Minibinder variants against bacterial adenylosuccinate synthetase

A site that mixes exposed strand backbone, hydrophobic side chains and charged loops poses a problem of balance: a binder must cover the nonpolar surface while making up for the water it strips from polar groups. Here that site belongs to bacterial adenylosuccinate synthetase, and the binder is an 84-residue miniprotein. Every structure and binding outcome below is computed, and none comes from experiment.

Target sequence: MDIDYGTYPFVTSSNCLAGAASAGAGVGPQMLDYVLGIVKAYTTRVGSGPFPTELFDEVGAGLAERGHEFGSVTGRARRCGWFDAAALKRSIQINGISGMCITKLDVMDGVETINICVGYELPDGGKTDILPCGSDAVEACKPIYETMPGWSESTFGVKSYDALPANAKAYLKRIEEVCGAPVAIVSTGPDREETIVLHHPFA

Starting binder: RRLFLVDGGLVVFRLSLDENFLAEFDIDDDVATVVYLDKRTDEFGVGSIDLDRPRRPPRIDRYPYRNANGPREPTIRGNRVYIR

This is the structural model for those sequences.
């Protein structure tokens, strides 16, 4: 396989950032009553391209298995990694996100230590919370992590915020702090009553 | 007033809250399920949004709010909607 086939530019629609949304949606608080951003408790990517927080170890495999992050007929697995709060912060700013709906929190259950990406280290040792343009430049960056303890309790089916493990609440709070938008909804299971509503976006 | 759901920087669902009442919302297995009452037509809209394919339009099915037994009550369980 020559380099032209193996290096085709790869675009993932599920991980496209704000450029496409800005062109299509006309987003911003003054134009919208409420914009709810839907975000997994971890990061996934469909397709090729740089993924700074990507995991290749047992933690990543566990996220993929518990999260059902396997592709359809083609057998392509979704790539899994740590939550990228720096990238999401930019997405929130550009898309005018009013609040976040965090999904698949239960997939994080049992992970011993959890990382949150809060920035990137450039090849020259500089630090930034904005990824450079281009796949090669992004691939040269290293994620800057904050490490938090995980939790051994199950969050699956938890119906109230106060019933979440203390470390899960700390994780959600840190996501709010770094990203700069409230966590409005936490989805912990398949049924409607397994949705924890912290800030009513619909009032 | 409007509600927008955004996934991966794309608007995957929009709903006018002046003309609709949002009855139920849930997310499971990368599918967002939305049930709303259309005040203009007296119908339920049942939306299914594939969050892994956000460029696909939502699947919207519509059902009468009332039948011979009176008002109906939708329930989301898993990624399925039951209308009684």
């Amino acid at each position: 396989m020559d380099i032209d086939y193996g290096t085709y530019p790869f675009v993932t629609s599920s991980n496209c950032l704000a450029g496409a949304a800005s062109a299509g949606a006309g987003v911003g608080p003054q134009m919208l009553d409420y914009v709810l951003g839907i975000v997994k408790a971890y990061t996934t990517r469909v397709g090729s391209g740089p993924f700074p927080t990507e995991l290749f170890d047992e933690v990543g495999a566990g996220l993929a298995e518990r999260g059902h992050e396997f592709g359809s007929v083609t057998g392509r697995a979704r790539r899994c990694g740590w939550f990228d709060a720096a990238a999401l912060k930019r997405s929130i700013q550009i898309n005018g996100i009013s609040g976040m709906c965090i999904t698949k929190l239960d997939v994080m259950d049992g992970v011993e230590t959890i990382n949150i990406c809060v920035g990137y280290e450039l090849p020259d040792g500089g630090k930034t919370d904005i990824l450079p343009c281009g796949s090669d430049a992004v691939e040269a960056c290293k994620p800057i992590y904050e490490t938090m303890p995980g939790w051994s309790e199950s969050t699956f089916g938890v119906k109230s915020y106060d019933a979440l493990p203390a470390n899960a609440k700390a994780y959600l709070k840190r996501i709010e702090e770094v990203c700069g938008a409230p966590v409005a909804i936490v989805s912990t299971g398949p049924d409607r009553e397994e949705t924890i509503v912290l800030h009513h976006p619909f009032a | 007033r409007r509600l927008f759901l955004v996934d991966g920087g794309l608007v995957v669902f929009r709903l006018s809250l002046d003309e609709n009442f949002l009855a139920e919302f849930d997310i499971d297995d990368d599918v967002a399920t939305v049930v709303y009452l259309d005040k203009r037509t007296d119908e339920f809209g049942v939306g299914s949004i594939d969050l892994d394919r956000p460029r696909r339009p939502p699947r919207i099915d519509r059902y009468p709010y009332r039948n011979a037994n009176g008002p109906r009550e939708p329930t989301i369980r898993g990624n399925r909607v039951y209308i009684r």

The binder's first strand pairs with the backbone of target Tyr34, Leu36 and Ile38, while its third strand lies across target Leu36, Ile38, Thr103 and Ile185. Each candidate is made from and compared with the working design, the best-ranked binder so far.

The first candidate carries p.Asp26Leu, replacing a third-strand aspartate that hydrogen bonds to target Thr195. With this mutation introduced, predicted affinity rises sharply, and the candidate becomes the working design. Leu26 rests against target Pro190 and the binder shifts, bringing its Ile27 to target Cys101, its Asp28 to target Gly189 and its Ile76 into a backbone hydrogen bond with target Arg192. A nonpolar side chain probably suits the proline ring better than a carboxylate, which is costly to shield from water.

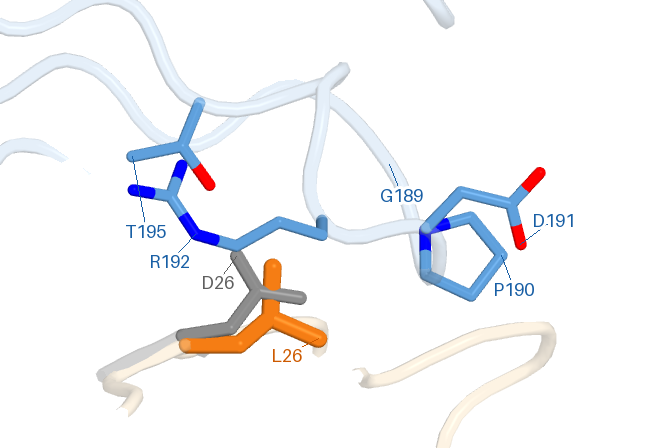
Binder p.Asp26Leu near target Pro190 and Thr195, with the old binder laid onto the new pose, the old side chain gray, the new one orange and target residues blue. Only one of the repeated predictions is pictured each time, with dashes for its possible hydrogen bonds; the description keeps to bonds found in a majority of the models.

In the seventh strand, p.Arg77Glu reverses a charge that pairs with target Glu193. There is reason to expect that this makes binding neither stronger nor weaker, and the working design stays. Glu77 only grazes target Pro190 and Asp191, so the lost salt bridge appears to be worth little.

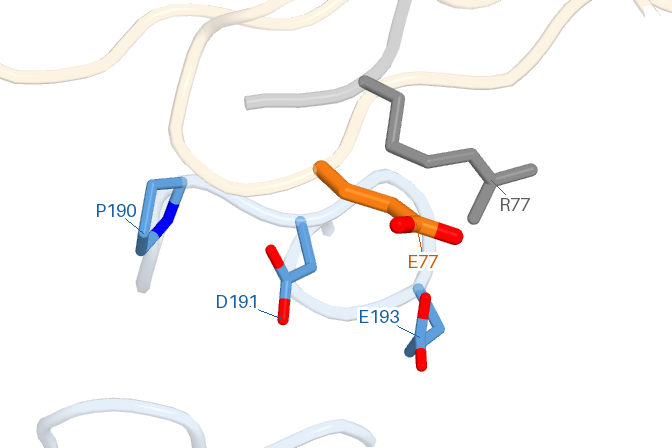
Binder p.Arg77Glu with target Pro190, Asp191 and Glu193.

The mutation p.Leu5Arg puts a charge in the first strand, where leucine lies against target Leu36. Once it is made, the binder is predicted to grip more loosely than the working design does, so leucine stays. Arg5 hydrogen bonds to target Asn95 in a different pose, plausibly because the hydrophobic patch offers its charge no partner.

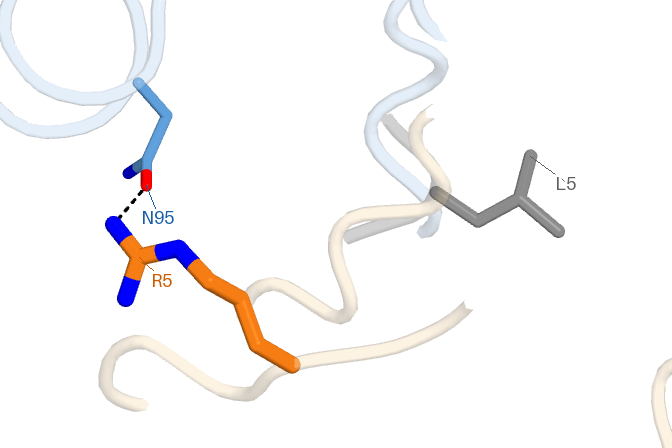
Binder p.Leu5Arg with target Asn95, the old binder laid onto the new pose.

Next, p.Glu24Arg replaces a third-strand glutamate that lies along target Arg192 and forms a salt bridge with it. With the reversal introduced, computed affinity holds steady, and it is not kept. Arg24 still touches target Arg192 despite their like charges. The shifted binder loses some contacts with target Gly189 to Asp191 but gains others, including with target Ser72 and Val73, which may compensate.

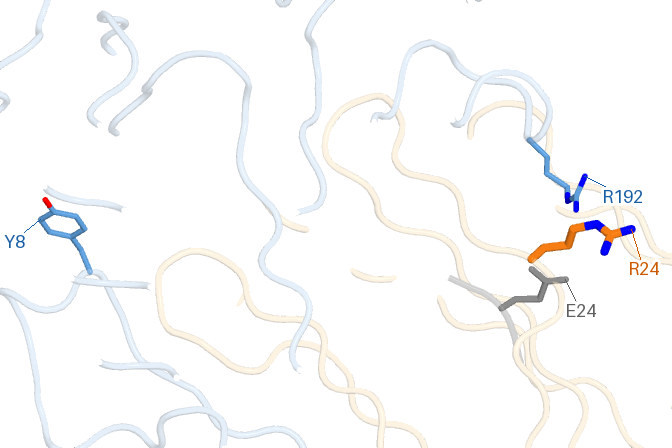
Binder p.Glu24Arg with target Tyr8 and Arg192.

The mutation p.Asp29Glu lengthens a loop residue that only brushes target Lys104. It is expected to make binding weaker and is set aside. Glu29 hydrogen bonds to target His68, but the contacts of binder Ile27, Asp28 and Ile76 that came with Leu26 disappear. The new bond may draw the binder out of a better position.

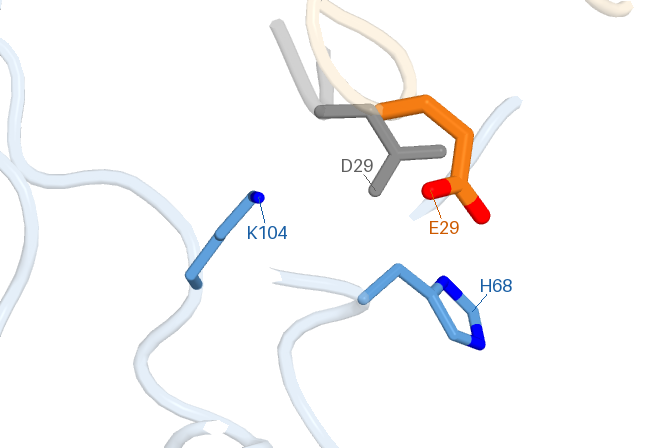
Binder p.Asp29Glu with target His68 and Lys104.

At the end of the third strand, p.Asp28Asn removes the charge from a residue resting on target Gly189 and Pro190. Once it is made, the modelled grip is looser than that of the working design, which stands. Asn28 retains only target Pro190, binder Leu26 leaves that proline, and backbone hydrogen bonds to target Asp191 and Arg192 are lost. Poorer coverage of this target loop is a likely cause.

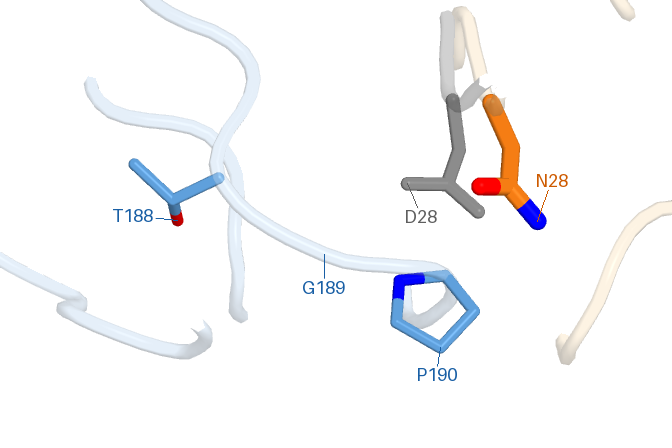
Binder p.Asp28Asn with target Thr188, Gly189 and Pro190.

The neighboring p.Ile27Val trims a residue that contacts target Ile38, Cys101 and Thr103 and hydrogen bonds through its backbone to target Ser187. With valine introduced, predicted affinity rises, and this becomes the working design. Val27 keeps the packing partners but loses the hydrogen bond, while binder Arg1, Leu5 and Leu26 reach target Met31, Ile38 and Asp191, respectively. The smaller branched side chain may let the strands settle more snugly.

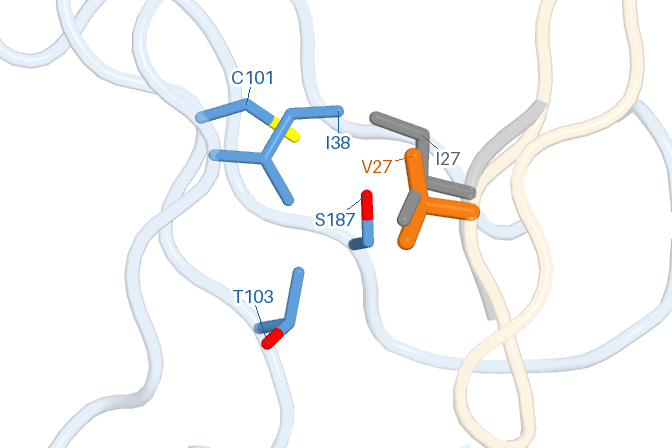
Binder p.Ile27Val with target Ile38, Cys101, Thr103 and Ser187.

The mutation p.Leu22Tyr enlarges a third-strand residue that has no consistent target contact in the working design. There is reason to expect much weaker binding, so it is dropped. Tyr22 meets target His200 and Phe202. The binder shifts and gains some contacts, but its Val27 leaves target Ile38, its Leu26 leaves target Asp191 and its Arg1 leaves target Met31. Accommodating the ring seems to cost more valuable packing elsewhere.

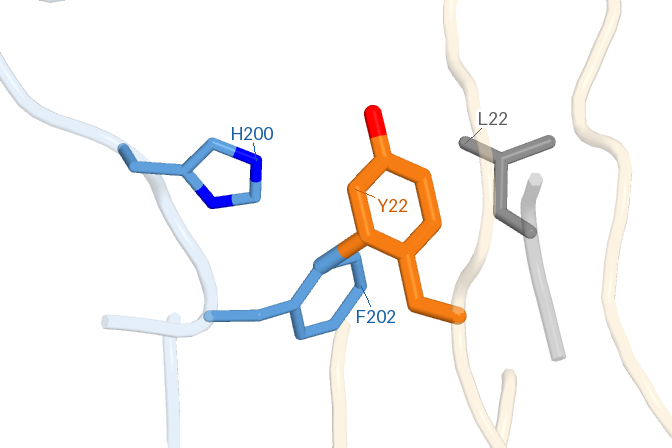
Binder p.Leu22Tyr with target His200 and Phe202.

One candidate combines p.Leu3Asn, p.Leu5Phe, p.Asp28Ala and p.Asp30Val. Binder Leu3 touches target Tyr34 and Phe202, Leu5 touches target Leu36 and Ile38, and Asp28 touches target Gly189 and Pro190. Binder Asp30, in a loop, pairs with target Arg78 and Lys104 near the like charge of target Glu69. Once these mutations are made, the predicted grip is far looser, and none is kept. The binder cannot be placed reliably, so no new contacts can be read. Lost hydrophobic packing and salt bridges could both contribute.

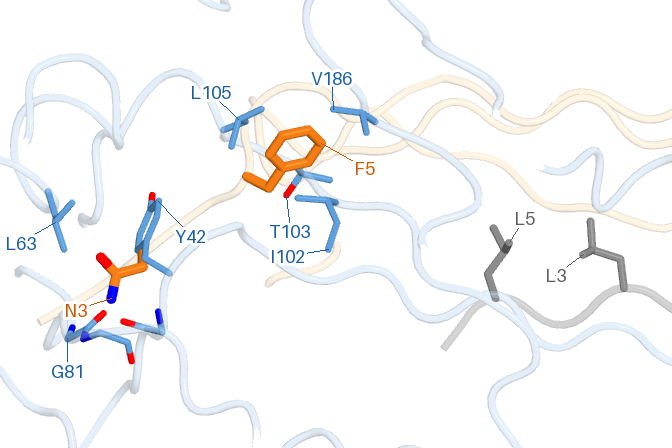
Binder p.Leu5Phe and p.Leu3Asn, with the variant laid onto the earlier design's pose and target residues including Tyr42, Trp82 and Ile102.

Another joins p.Leu3Ala, p.Phe4Ile, p.Glu24Phe and p.Arg77Met. Binder Leu3 contacts target Tyr34 and Phe202, and Phe4, within the paired strand, contacts target Asp33 and Val35. Binder Glu24 pairs with target Arg192, and binder Arg77 with target Asp191 and Glu193. With this set introduced, computed affinity falls steeply, and the working design stays. In a different pose, Ala3 takes over the backbone bonds of binder position 4, Ile4 meets target Leu36, Ile38 and Phe202, Phe24 covers target Leu36, Ile38, Cys101 and Ile185, and Met77 reaches target Tyr8. The slipped strand register may explain the loss, though no single mutation can be blamed.

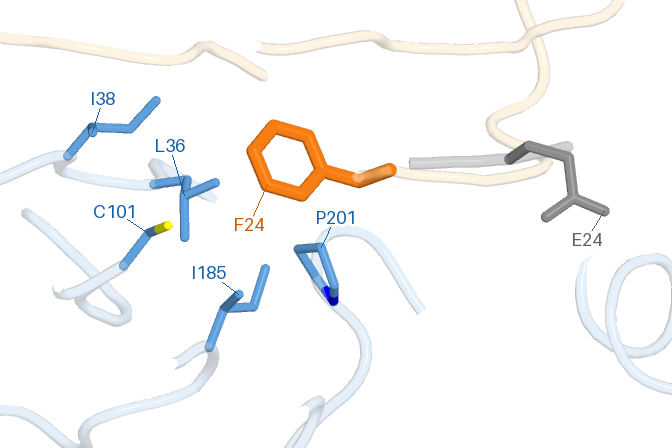
Binder p.Glu24Phe with target Leu36, Ile38, Cys101 and Ile185, the old binder laid onto the new pose.

The next candidate carries p.Asp7Tyr, p.Phe21Arg, p.Ala23Glu and p.Asp28Trp. Binder Asp7, in the first strand, grazes target Ile38. In the binder's third strand, Phe21 and Ala23 have no regular target partner, and Asp28 rests on target Gly189 and Pro190. The combination is expected to make binding stronger, and all four enter the working design. Tyr7 lies against target Ile38, Trp28 spreads over target Phe156, Thr188, Gly189 and Pro190, and Arg21 and Glu23 remain unengaged. The added aromatic surface is the likeliest reason, but this candidate does not separate the contributions.

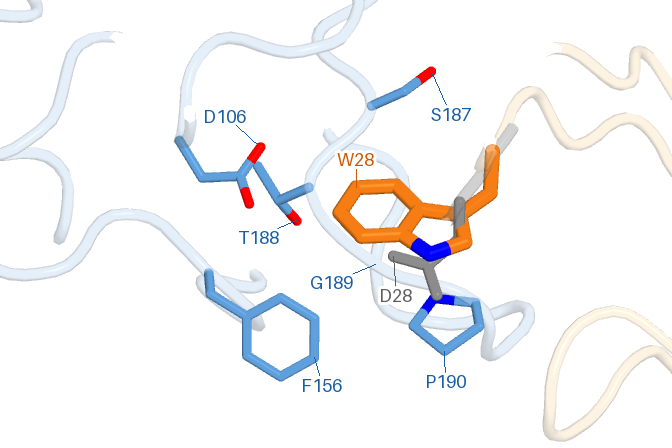
Binder p.Asp28Trp with target Phe156, Thr188, Gly189 and Pro190.

The mutations p.Gly8Glu, p.Leu10Met, p.Trp28Tyr and p.Thr33Val come together. Besides that tryptophan, they replace a loop glycine that brushes target Thr7 and residues of the second and fourth strands with no lasting target contact. Once they are made, the binder is predicted to hold more loosely, so none is carried forward. Tyr28 keeps target Phe156, Gly189 and Pro190 but misses Thr188, and the other new residues find no steady partner. Binder Ile76 and Gly78 also lose backbone bonds to that target loop. The smaller ring may contribute, though its effect is not isolated.

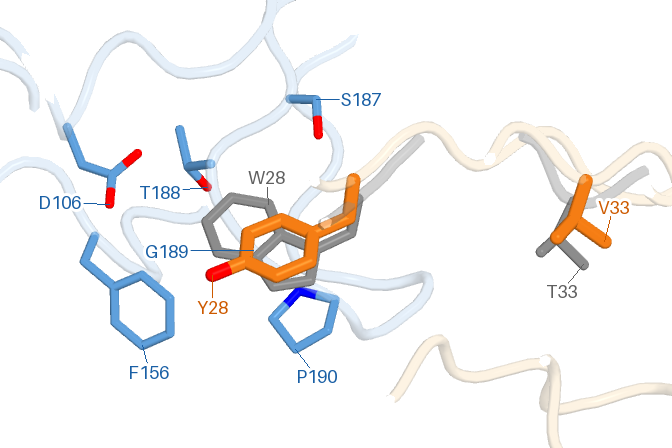
Binder p.Trp28Tyr and p.Thr33Val with target Phe156, Thr188, Gly189 and Pro190.

On its own, p.Trp28Leu replaces the ring spanning target Phe156 and Thr188 to Pro190. With leucine introduced, predicted affinity falls sharply, and tryptophan stays. Leu28 reaches only target Pro190, binder Val27 leaves target Cys101, and binder Asn79 loses its backbone bond to the proline. This suggests that the position needs broad coverage of the target loops, which hydrophobicity alone does not provide.

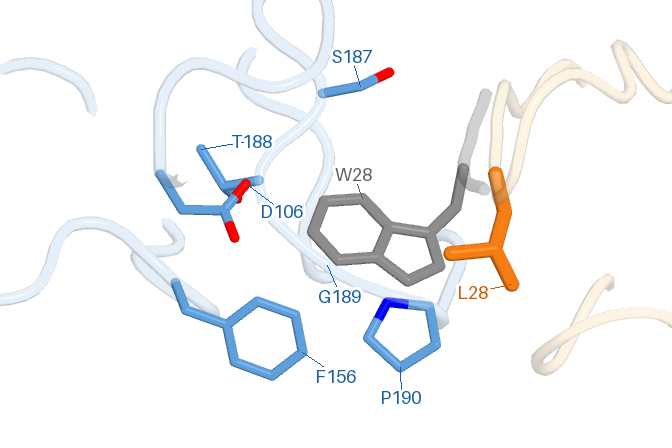
Binder p.Trp28Leu with target Phe156, Thr188, Gly189 and Pro190.

In the first strand, p.Arg2Tyr replaces an arginine that lies against target Asp33 and forms a salt bridge with it. There is reason to expect binding that is neither stronger nor weaker, so the working design is unchanged. Tyr2 loses those contacts but preserves the backbone hydrogen bonds to target Asp33 and Tyr34, which probably matter more.

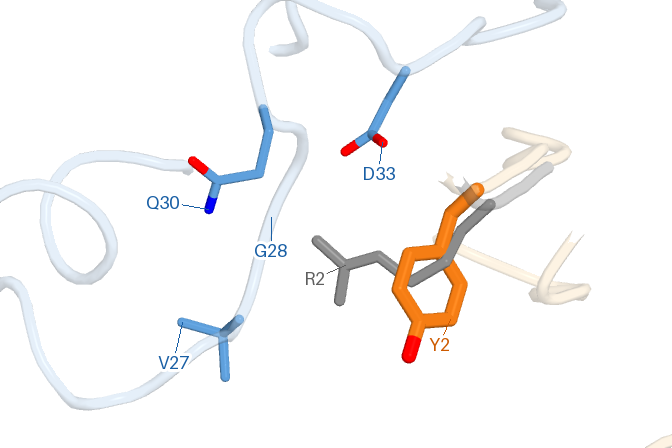
Binder p.Arg2Tyr with target Val27, Gly28, Gln30 and Asp33.

A further candidate combines p.Leu3Val, p.Leu5Met, p.Glu24Tyr and p.Arg77Tyr. Binder Leu3 touches target Phe202, Leu5 touches target Leu36 and Ile38, Glu24 pairs with target Arg192, and Arg77 now only skims target Pro190 and Asp191. Once these are made, the modelled grip is looser than the working design's, and the set is dropped. Val3 keeps its partner, Tyr24 hydrogen bonds to the target arginine, and Tyr77 settles onto the residues Arg77 skimmed, but Met5 scarcely reaches target Leu36 and Ile38. That thinner packing is one possible cause, and the lost salt bridge from binder Asp30 to target Arg78 is another, although Asp30 gains one with target Lys40.

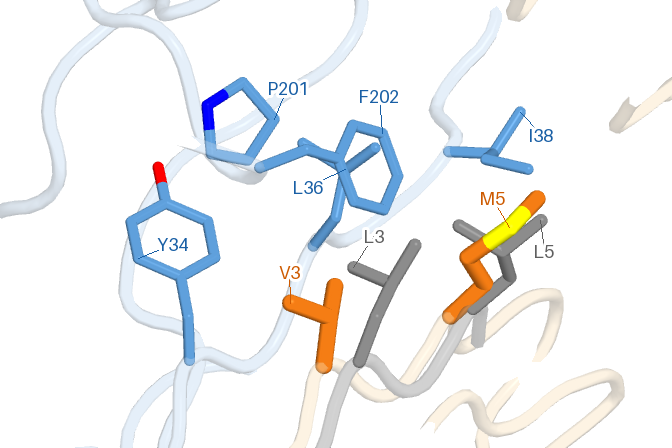
Binder p.Leu3Val and p.Leu5Met with target Tyr34, Leu36, Ile38 and Phe202.

The mutation p.Phe4Ile now appears alone, where phenylalanine contacts target Asp33 and Val35 and pairs with the backbone of target Tyr34 and Leu36. With it introduced, computed affinity holds steady, and phenylalanine is retained. Ile4 makes the same contacts, so either hydrophobic residue seems to serve. Binder Asp30 again loses target Arg78, which argues against that salt bridge being essential.

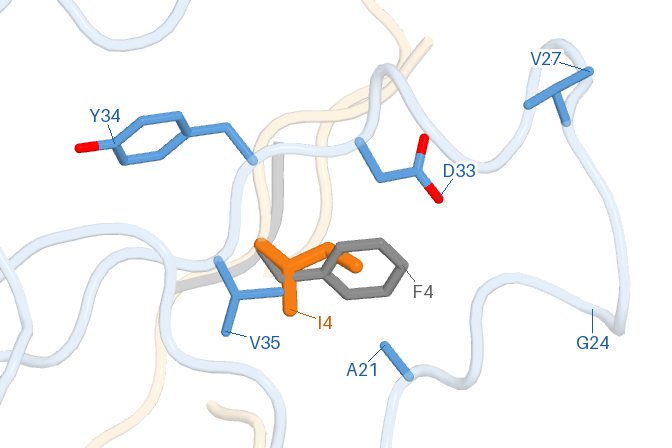
Binder p.Phe4Ile with target Asp33, Tyr34 and Val35.

In the seventh strand, p.Thr75Met lengthens a residue in faint contact with target Arg192. It is expected to leave binding about as strong as before and is not adopted. Met75 lies along that arginine and binder Pro74 hydrogen bonds to it, while binder Arg1 and Leu17 leave target Phe202. The gains and losses may cancel.

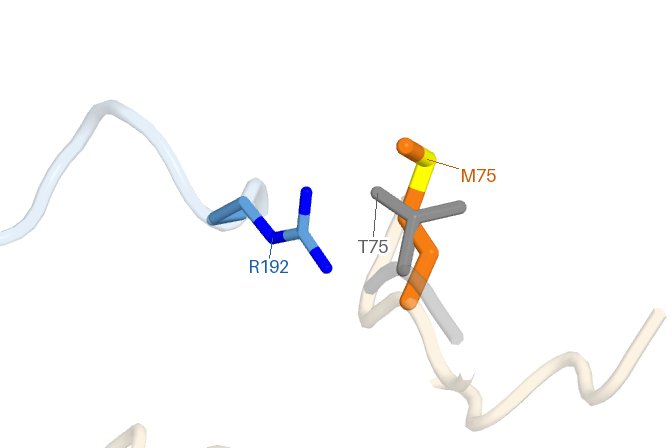
Binder p.Thr75Met with target Arg192.

The best design of the series carries p.Asp7Tyr, p.Phe21Arg, p.Ala23Glu, p.Asp26Leu, p.Ile27Val and p.Asp28Trp. Its predicted binding ranks far above that of the start, and its interface is modelled with confidence.

Final binder: RRLFLVYGGLVVFRLSLDENRLEEFLVWDDVATVVYLDKRTDEFGVGSIDLDRPRRPPRIDRYPYRNANGPREPTIRGNRVYIR

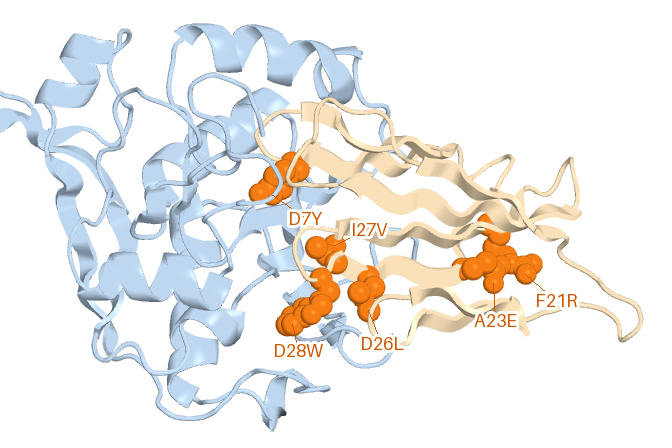
The whole final complex, with the target pale blue, the binder pale orange and side chains that differ from the start as orange spheres.

The predictions favor a binder whose first strand pairs in register with target Tyr34 to Ile38, with phenylalanine or isoleucine at binder position 4 and leucine at 5. Along the binder's third strand, Phe25 covers target Leu36, Cys101 and Ile185, and the preferred residues beyond it are leucine at 26 against target Pro190, a compact valine at 27, and a broad tryptophan at 28 across target Phe156 and Thr188 to Pro190. Backbone hydrogen bonds from binder Ile76, Gly78 and Asn79 to target Pro190 through Arg192 complete the arrangement, whereas the salt bridges from binder positions 2, 24 and 77 each appear dispensable. The predictions disfavor arginine at binder position 5, tyrosine at 22, asparagine or leucine at 28 and glutamate at 29, and more generally a new contact gained at the expense of the strand register or the packing around binder positions 26 to 28.